# Shaping a nanobody against TonB

The surface this nanobody covers on TonB is mostly loop and a short helix, with a little strand alongside. It offers an arginine for polar pairing, exposed backbone for hydrogen bonds, and nonpolar side chains that include a tryptophan. Every structure and binding effect here is predicted by computation, and none comes from experiment.

The TonB sequence, from Pseudomonadota: MASAQTQAATAPLIPARPVAGLASNAQPEYPELARRRREEGRVMVRVAVSADGLPGDVTVADSSGHPSLDQAAITAVRRWRFSPATQGGRPLPSIAEVPIRFHLE

The starting nanobody: EVQLVESGGGLVQPGGSLTLSCAASGFTFGDRDMAWYRQAPGKKRELVAGITSDGRAFYMDSVKGRFTISRDNAKNSVYLQMNSLRAEDTAVYYCAANEPDEVFFSYWGQGTLVTVSS

The two are predicted to dock like this:
Amino acid sequence: MASAQTQAATAPLIPARPVAGLASNAQPEYPELARRRREEGRVMVRVAVSADGLPGDVTVADSSGHPSLDQAAITAVRRWRFSPATQGGRPLPSIAEVPIRFHLE
Amino acid sequence: EVQLVESGGGLVQPGGSLTLSCAASGFTFGDRDMAWYRQAPGKKRELVAGITSDGRAFYMDSVKGRFTISRDNAKNSVYLQMNSLRAEDTAVYYCAANEPDEVFFSYWGQGTLVTVSS
Repeated sequence: MASAQTQAATAPLIPARPVAGLASNAQPEYPELARRRREEGRVMVRVAVSADGLPGDVTVADSSGHPSLDQAAITAVRRWRFSPATQGGRPLPSIAEVPIRFHLE
Repeated sequence: EVQLVESGGGLVQPGGSLTLSCAASGFTFGDRDMAWYRQAPGKKRELVAGITSDGRAFYMDSVKGRFTISRDNAKNSVYLQMNSLRAEDTAVYYCAANEPDEVFFSYWGQGTLVTVSS
């Protein structure tokens, strides 16, 4: 009897991911106070992505340790557009996790 | 060393066609999103078209229906077929690649000039 893994050839899940380069998918604005305080870090953002590629709930999966950076990441990701998850060419709602890095040069 | 080398630019009359090519080396090509940008004289560089690592293409409204982006992972190459060219398409065209998981492009070629004029 076939397991779900033996059916991978019929339709593996292709995960959702943000579409690089779109104007809507801008990097987060660096919060001015965080820049002055030289706060840096990485936020892992969890986003519900609809079958149409639109973000729903956006939450922090792993904090940068700085609330202003975490909030800037959430604010940016709420504007992003995604290639939705697909299975057999059919778009599906899914959860994506997106790393956002704040680094001062 | 990451390199992106564009080719295929030139002078073409309005209504004409060109195919741009970008050969990539120095990174794992198959996990990168790729894009074409252009910069007209006196203007900011702007996105033209992009293609995800798994082959999903996106086009800006100004070129939709006239331009086609494609990739060939076996050749580490990305292409831009440009049809029905207009004077306003005159620009230096740049190939770009991201790091995996980034929504912006970190690697850029030197560009290839496309001139559309009669």

Numbering runs sequentially along each chain, with no antibody scheme. Target residues are always labelled TonB, and all others belong to the nanobody, whose binding loops are CDR1, CDR2 and CDR3. Each variant is built on and compared with the incumbent, the best design so far, and its changes are kept only if it wins.

## S53A and N98R

Q: S53 in CDR2 hydrogen-bonds to TonB R17, and N98 in CDR3 grazes TonB A20. What do alanine and arginine do here?

A: They are predicted to destabilize the complex greatly, leaving no reliable binding pose. Losing the hydroxyl could be responsible, as could adding positive charge near TonB R17.

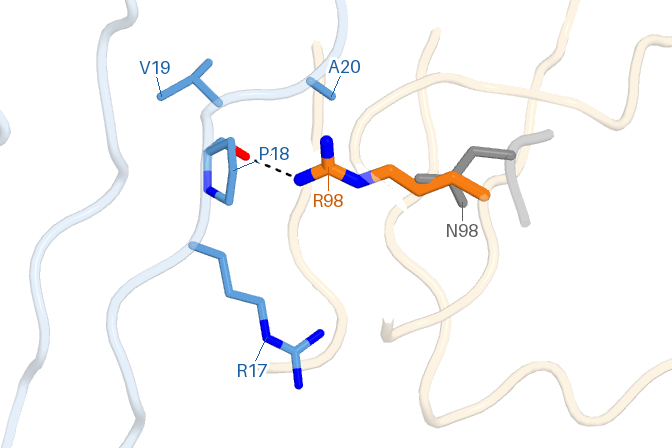
N98R beside TonB R17, P18, V19 and A20, with the old side chain gray, the new one orange and the target blue. Here and below, any dashes link polar atoms that lie close in one sampled model; a bond that most other predictions lack is treated as absent in the text.

## D54Y

Q: D54 in CDR2 only brushes TonB I14. How does tyrosine fare?

A: It is strongly disfavored by the calculation, and the nanobody cannot be placed with confidence. So faint an original contact does not explain why.

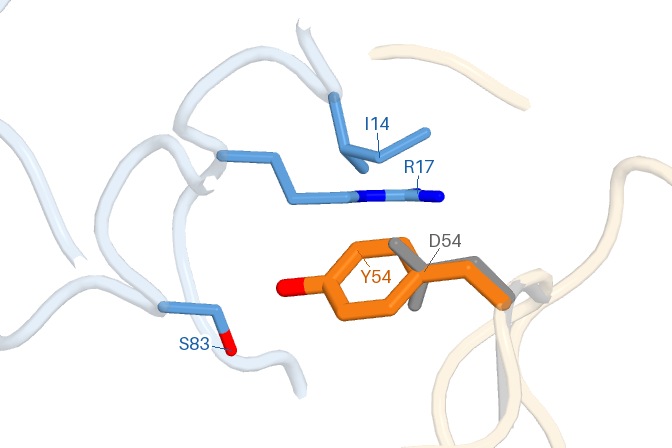
D54Y, laid onto the incumbent's pose, near TonB I14, R17 and S83.

## V103P

Q: V103 in CDR3 rests against TonB P18 and W80, and its backbone hydrogen-bonds to that of TonB G21. What happens with proline?

A: This variant is predicted to bind far more weakly, with an uncertain pose. Proline lacks an amide hydrogen and constrains the loop, which may disrupt the backbone pairing.

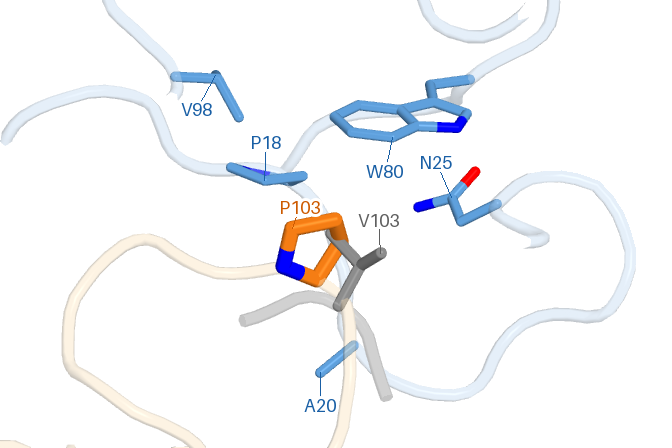
V103P among TonB P18, A20, N25, W80 and V98.

## F58L and V103Y

Q: F58 in CDR2 lies against TonB L22, and V103 against TonB P18 and W80. What if the first shrinks to leucine and the second grows to tyrosine?

A: The pair is expected to reduce affinity sharply, and no dependable pose emerges. Tyrosine may crowd the valine's niche, although the lost ring at 58 could also matter.

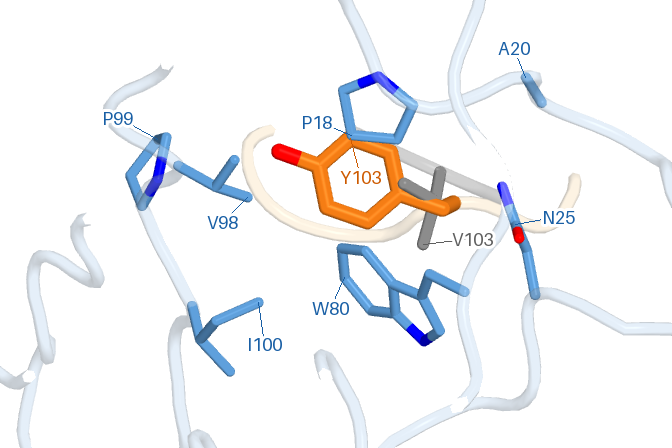
V103Y near TonB P18, W80, V98 and I100.

## R56L and V103A

Q: R56 in CDR2 touches TonB S83 and hydrogen-bonds to the backbone of TonB P84, while V103 meets TonB P18 and W80. How do leucine and alanine compare?

A: Together they are predicted to be very damaging, and placement becomes unreliable. Leucine's side chain cannot hydrogen-bond and alanine covers less surface, so either may contribute.

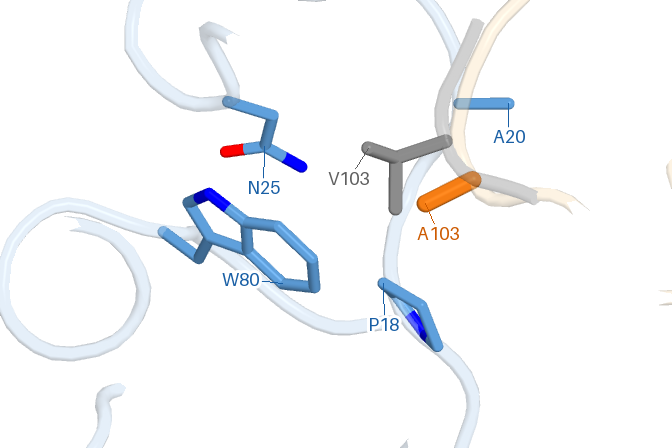
V103A beside TonB P18, A20, N25 and W80.

## D33I and D101N

Q: D33 in CDR1 forms a salt bridge with TonB R17 and touches TonB A20, while D101 in CDR3 skims TonB P99. What follows when isoleucine and asparagine remove both charges?

A: Much weaker binding is predicted, with no trustworthy pose. The missing salt bridge is the natural suspect, but the changes are not tested separately.

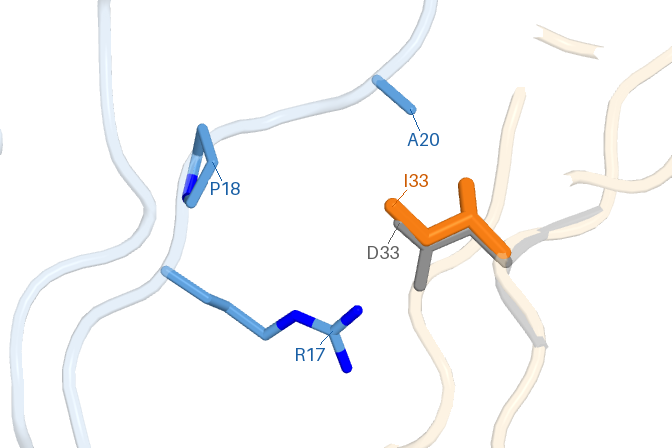
D33I, laid onto the incumbent's pose, by TonB R17, P18 and A20.

## D54M

Q: What if flexible methionine replaces D54, at the fringe of TonB I14?

A: The change is heavily disfavored by the calculation, and the pose is unresolved. Since tyrosine behaves similarly, aspartate may support the loop's shape or complement nearby TonB R17.

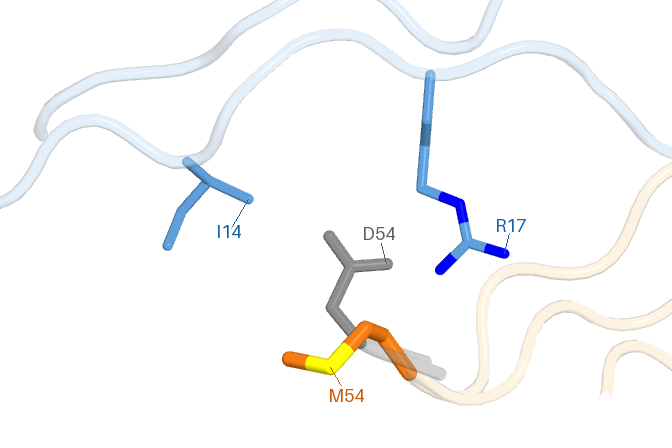
D54M near TonB I14 and R17.

## R56Y

Q: R56 reaches TonB S83 and the backbone of TonB P84. What does tyrosine do in its place?

A: It is predicted to destabilize the complex severely, leaving its contacts uncertain. Arginine's reach or charge may matter in the starting pose, which would also fit the leucine variant.

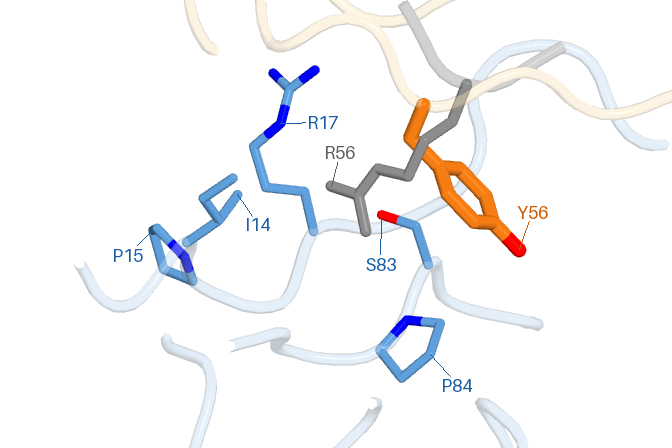
R56Y among TonB I14, P15, R17, S83 and P84.

## D33T and N98E

Q: D33 pairs with TonB R17, and N98 lightly touches TonB A20. What if threonine and glutamate move the negative charge from 33 to 98?

A: A large loss of affinity is expected, and no convincing pose appears. An acid at 98 may be unable to replace the salt bridge, or may be harmful itself.

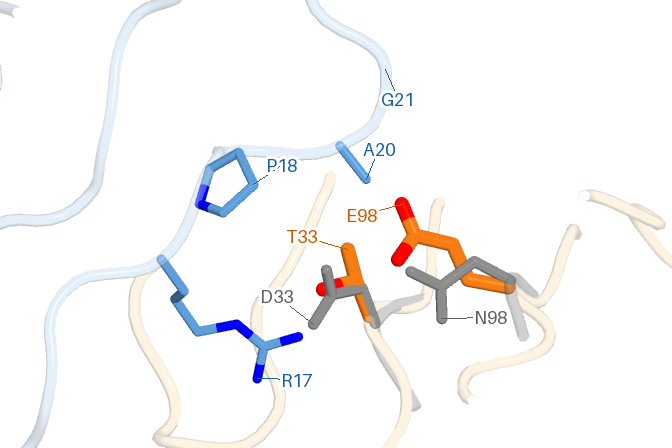
N98E and D33T, laid onto the incumbent's pose, near TonB R17, P18, A20 and G21.

## D31V and F58Y

Q: D31 in CDR1 makes no consistent contact with the target, and F58 leans on TonB L22. How do valine and tyrosine fare?

A: They are strongly favored by the calculation, and this variant becomes the incumbent. Y58 lies against TonB V19 and hydrogen-bonds to the backbone of TonB A20, while V31 stays off the interface. The added hydroxyl plausibly helps, but an indirect effect of V31 remains possible.

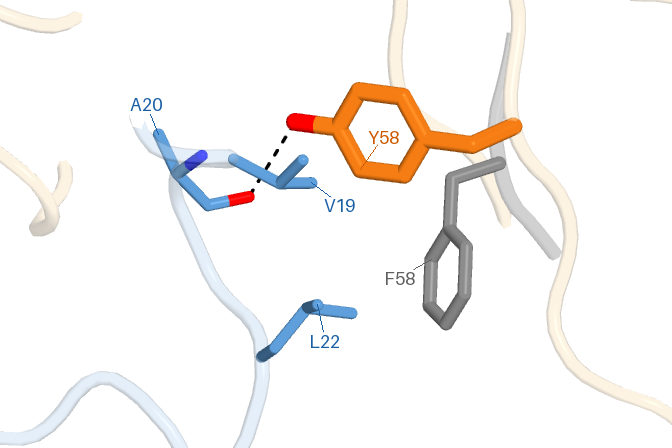
F58Y beside TonB V19, A20 and L22.

## D101E and F105V

Q: In CDR3, D101 now rests on TonB P99, and F105 covers TonB A20 and G21. What comes of a longer acid and a smaller hydrophobe?

A: The variant is predicted to bind more tightly, and both changes are kept. The pose shifts: E101 has no lasting contact, while V105 touches TonB A20 and S24 and makes a backbone hydrogen bond to the latter.

D33 and framework Y37 gain hydrogen bonds to the backbone of TonB A20 and G21, respectively, and framework L47 meets TonB L22. R56 loses its bonds to TonB P15 and P84, and Y58 its bond to TonB A20. The smaller valine may let the helix settle against the framework, though E101 could contribute.

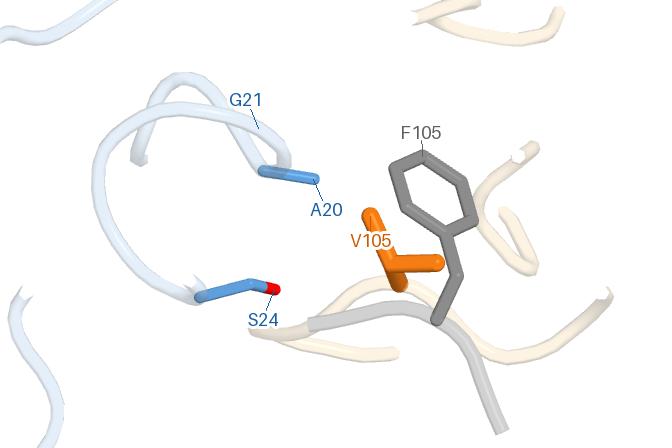
F105V beside TonB A20, G21 and S24.

## S53T and V105F

Q: S53 bonds to TonB R17, and V105 contacts TonB A20 and S24. What happens with threonine at 53 and phenylalanine back at 105?

A: This combination is expected to reduce affinity, so the incumbent stays. T53 keeps the bond, but F105 returns to TonB A20 and G21 and the pose moves. R56 and Y58 regain bonds to TonB P15 and A20, and E101 meets TonB P99, while D33, Y37 and L47 lose their hydrogen bonds to the helix. This partial reversal suggests that size at 105 steers the pose, without ruling out a cost from T53.

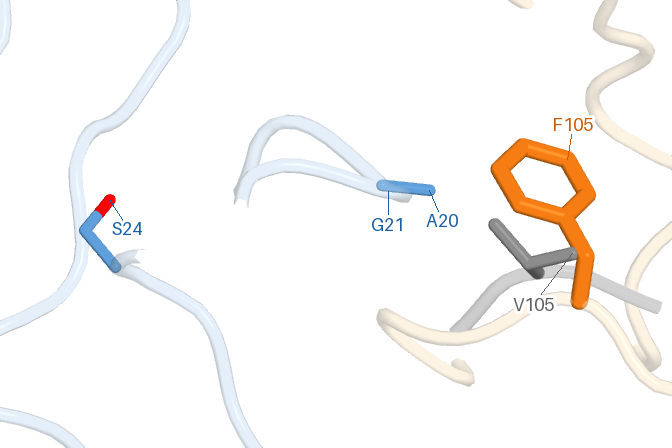
V105F beside TonB A20, G21 and S24.

## D54Y on the current incumbent

Q: D54 now has no persistent target contact. How does tyrosine fare in this setting?

A: It is predicted to be damaging, though by a smaller margin than before. Y54 just grazes TonB I14 and R17, and V105 loses contact with TonB A20. The ring apparently offers too little to replace aspartate.

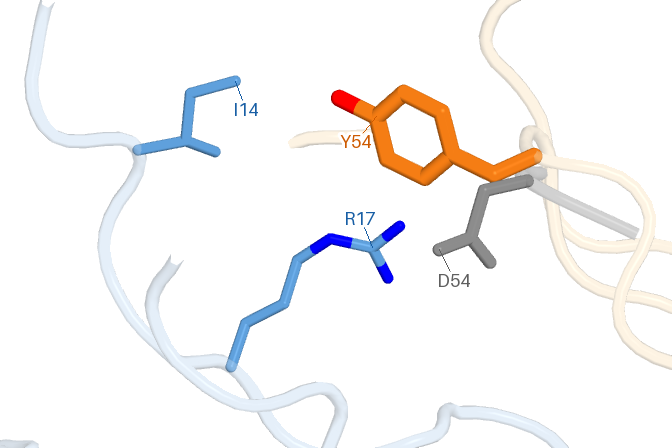
D54Y near TonB I14 and R17.

## M34S

Q: M34 in CDR1 makes no regular contact with TonB. What does serine do there?

A: It is predicted to stabilize the complex and joins the incumbent. S34 also stays off the target, but D33 gains contact with TonB A20, and F104 with TonB P28. The effect is probably indirect, perhaps through the seating of the loops.

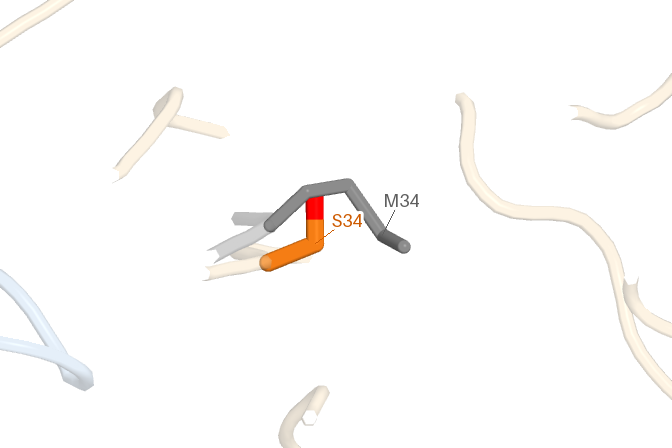
M34S, with no TonB residue close enough to be drawn.

## T52Y and F104Y

Q: T52 in CDR2 touches TonB V19, and F104 in CDR3 nestles among TonB A23, S24, Q27, P28 and W80. What if both become tyrosine?

A: The calculation strongly disfavors the pair and finds no reliable pose. Either bulk at 52 or a buried hydroxyl at 104 could be the cause.

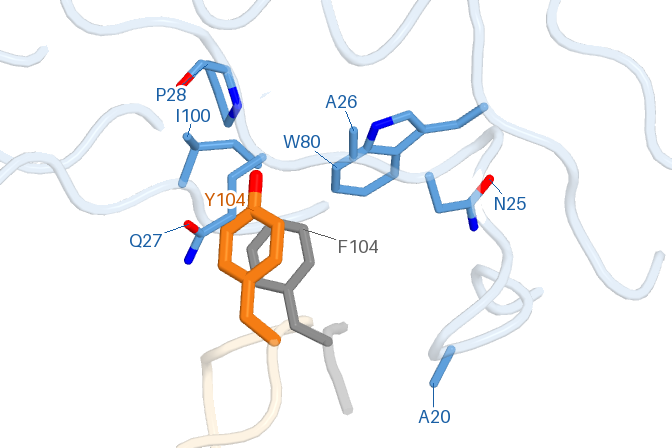
F104Y near TonB N25, Q27, P28 and W80.

## F104E

Q: What if glutamate alone replaces F104, between the helix and TonB P28 and W80?

A: The variant is predicted to bind much more weakly, and its placement is uncertain. It probably sacrifices aromatic packing while putting a charge in a largely nonpolar site.

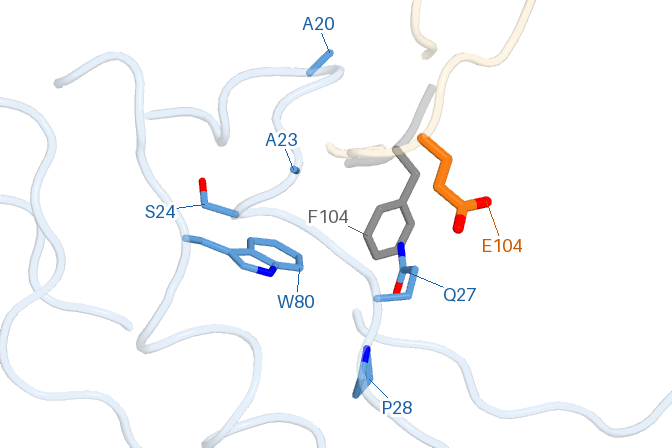
F104E among TonB A23, S24, Q27, P28 and W80.

## S53V and Y58D

Q: S53 hydrogen-bonds to TonB R17, and Y58 spans TonB V19 and L22. What do valine and aspartate bring?

A: They are predicted to be highly damaging. V53 only brushes TonB R17, and D58 keeps TonB V19 but loses TonB L22. In a shifted pose, Y37 touches TonB G21, R56 bonds to TonB P84, and E102 forms a salt bridge with TonB R101. These gains apparently cannot offset the losses, which include the bond from D33 to TonB A20 and the hold of L47 on TonB N25.

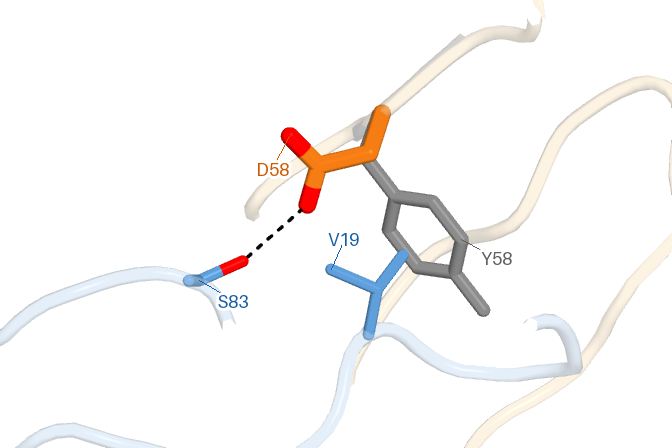
Y58D near TonB V19 and S83, with the old binder laid onto the new pose.

## What TonB wants from a binder

The best design carries D31V, M34S, F58Y, D101E and F105V, and is predicted to bind far more tightly than the start, with a confidently modelled interface.

Its sequence: EVQLVESGGGLVQPGGSLTLSCAASGFTFGVRDSAWYRQAPGKKRELVAGITSDGRAYYMDSVKGRFTISRDNAKNSVYLQMNSLRAEDTAVYYCAANEPEEVFVSYWGQGTLVTVSS

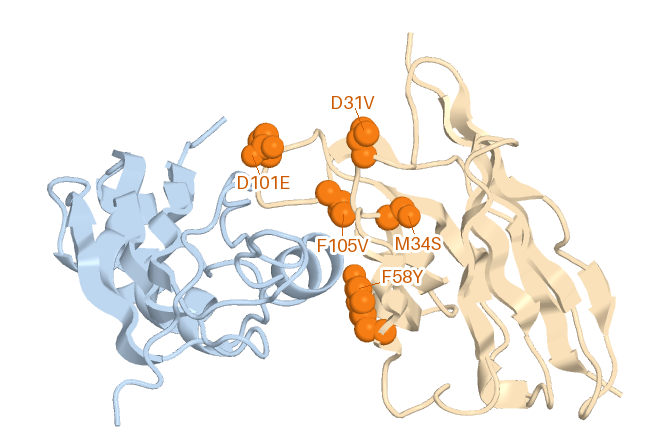
The final complex, with TonB pale blue, the nanobody pale orange and the side chains that differ from the start as orange spheres.

The predictions favor polar partners for TonB R17: an acid at 33 and a small hydroxyl side chain at 53. They also favor a close fit along the TonB helix, with hydrogen bonds from D33, Y37 and the backbones of L47 and V105, an arrangement seen with compact valine at 105.

Nonpolar packing surrounds these bonds. T52 and the ring of Y58 cover TonB V19, with the ring also reaching TonB L22. Medium-sized V103 fits against TonB P18, W80 and V98, and aromatic F104 fills the site beside TonB P28 and W80. Off the interface, serine is preferred to methionine at 34.

The calculations disfavor proline at 103, glutamate at 104, large hydrophobic side chains at 54 and, in the starting pose, tyrosine at 56. Removing the partners of TonB R17, charging 58 or 98, resizing 103 and enlarging 52 also look unwise, though that evidence comes only from paired changes.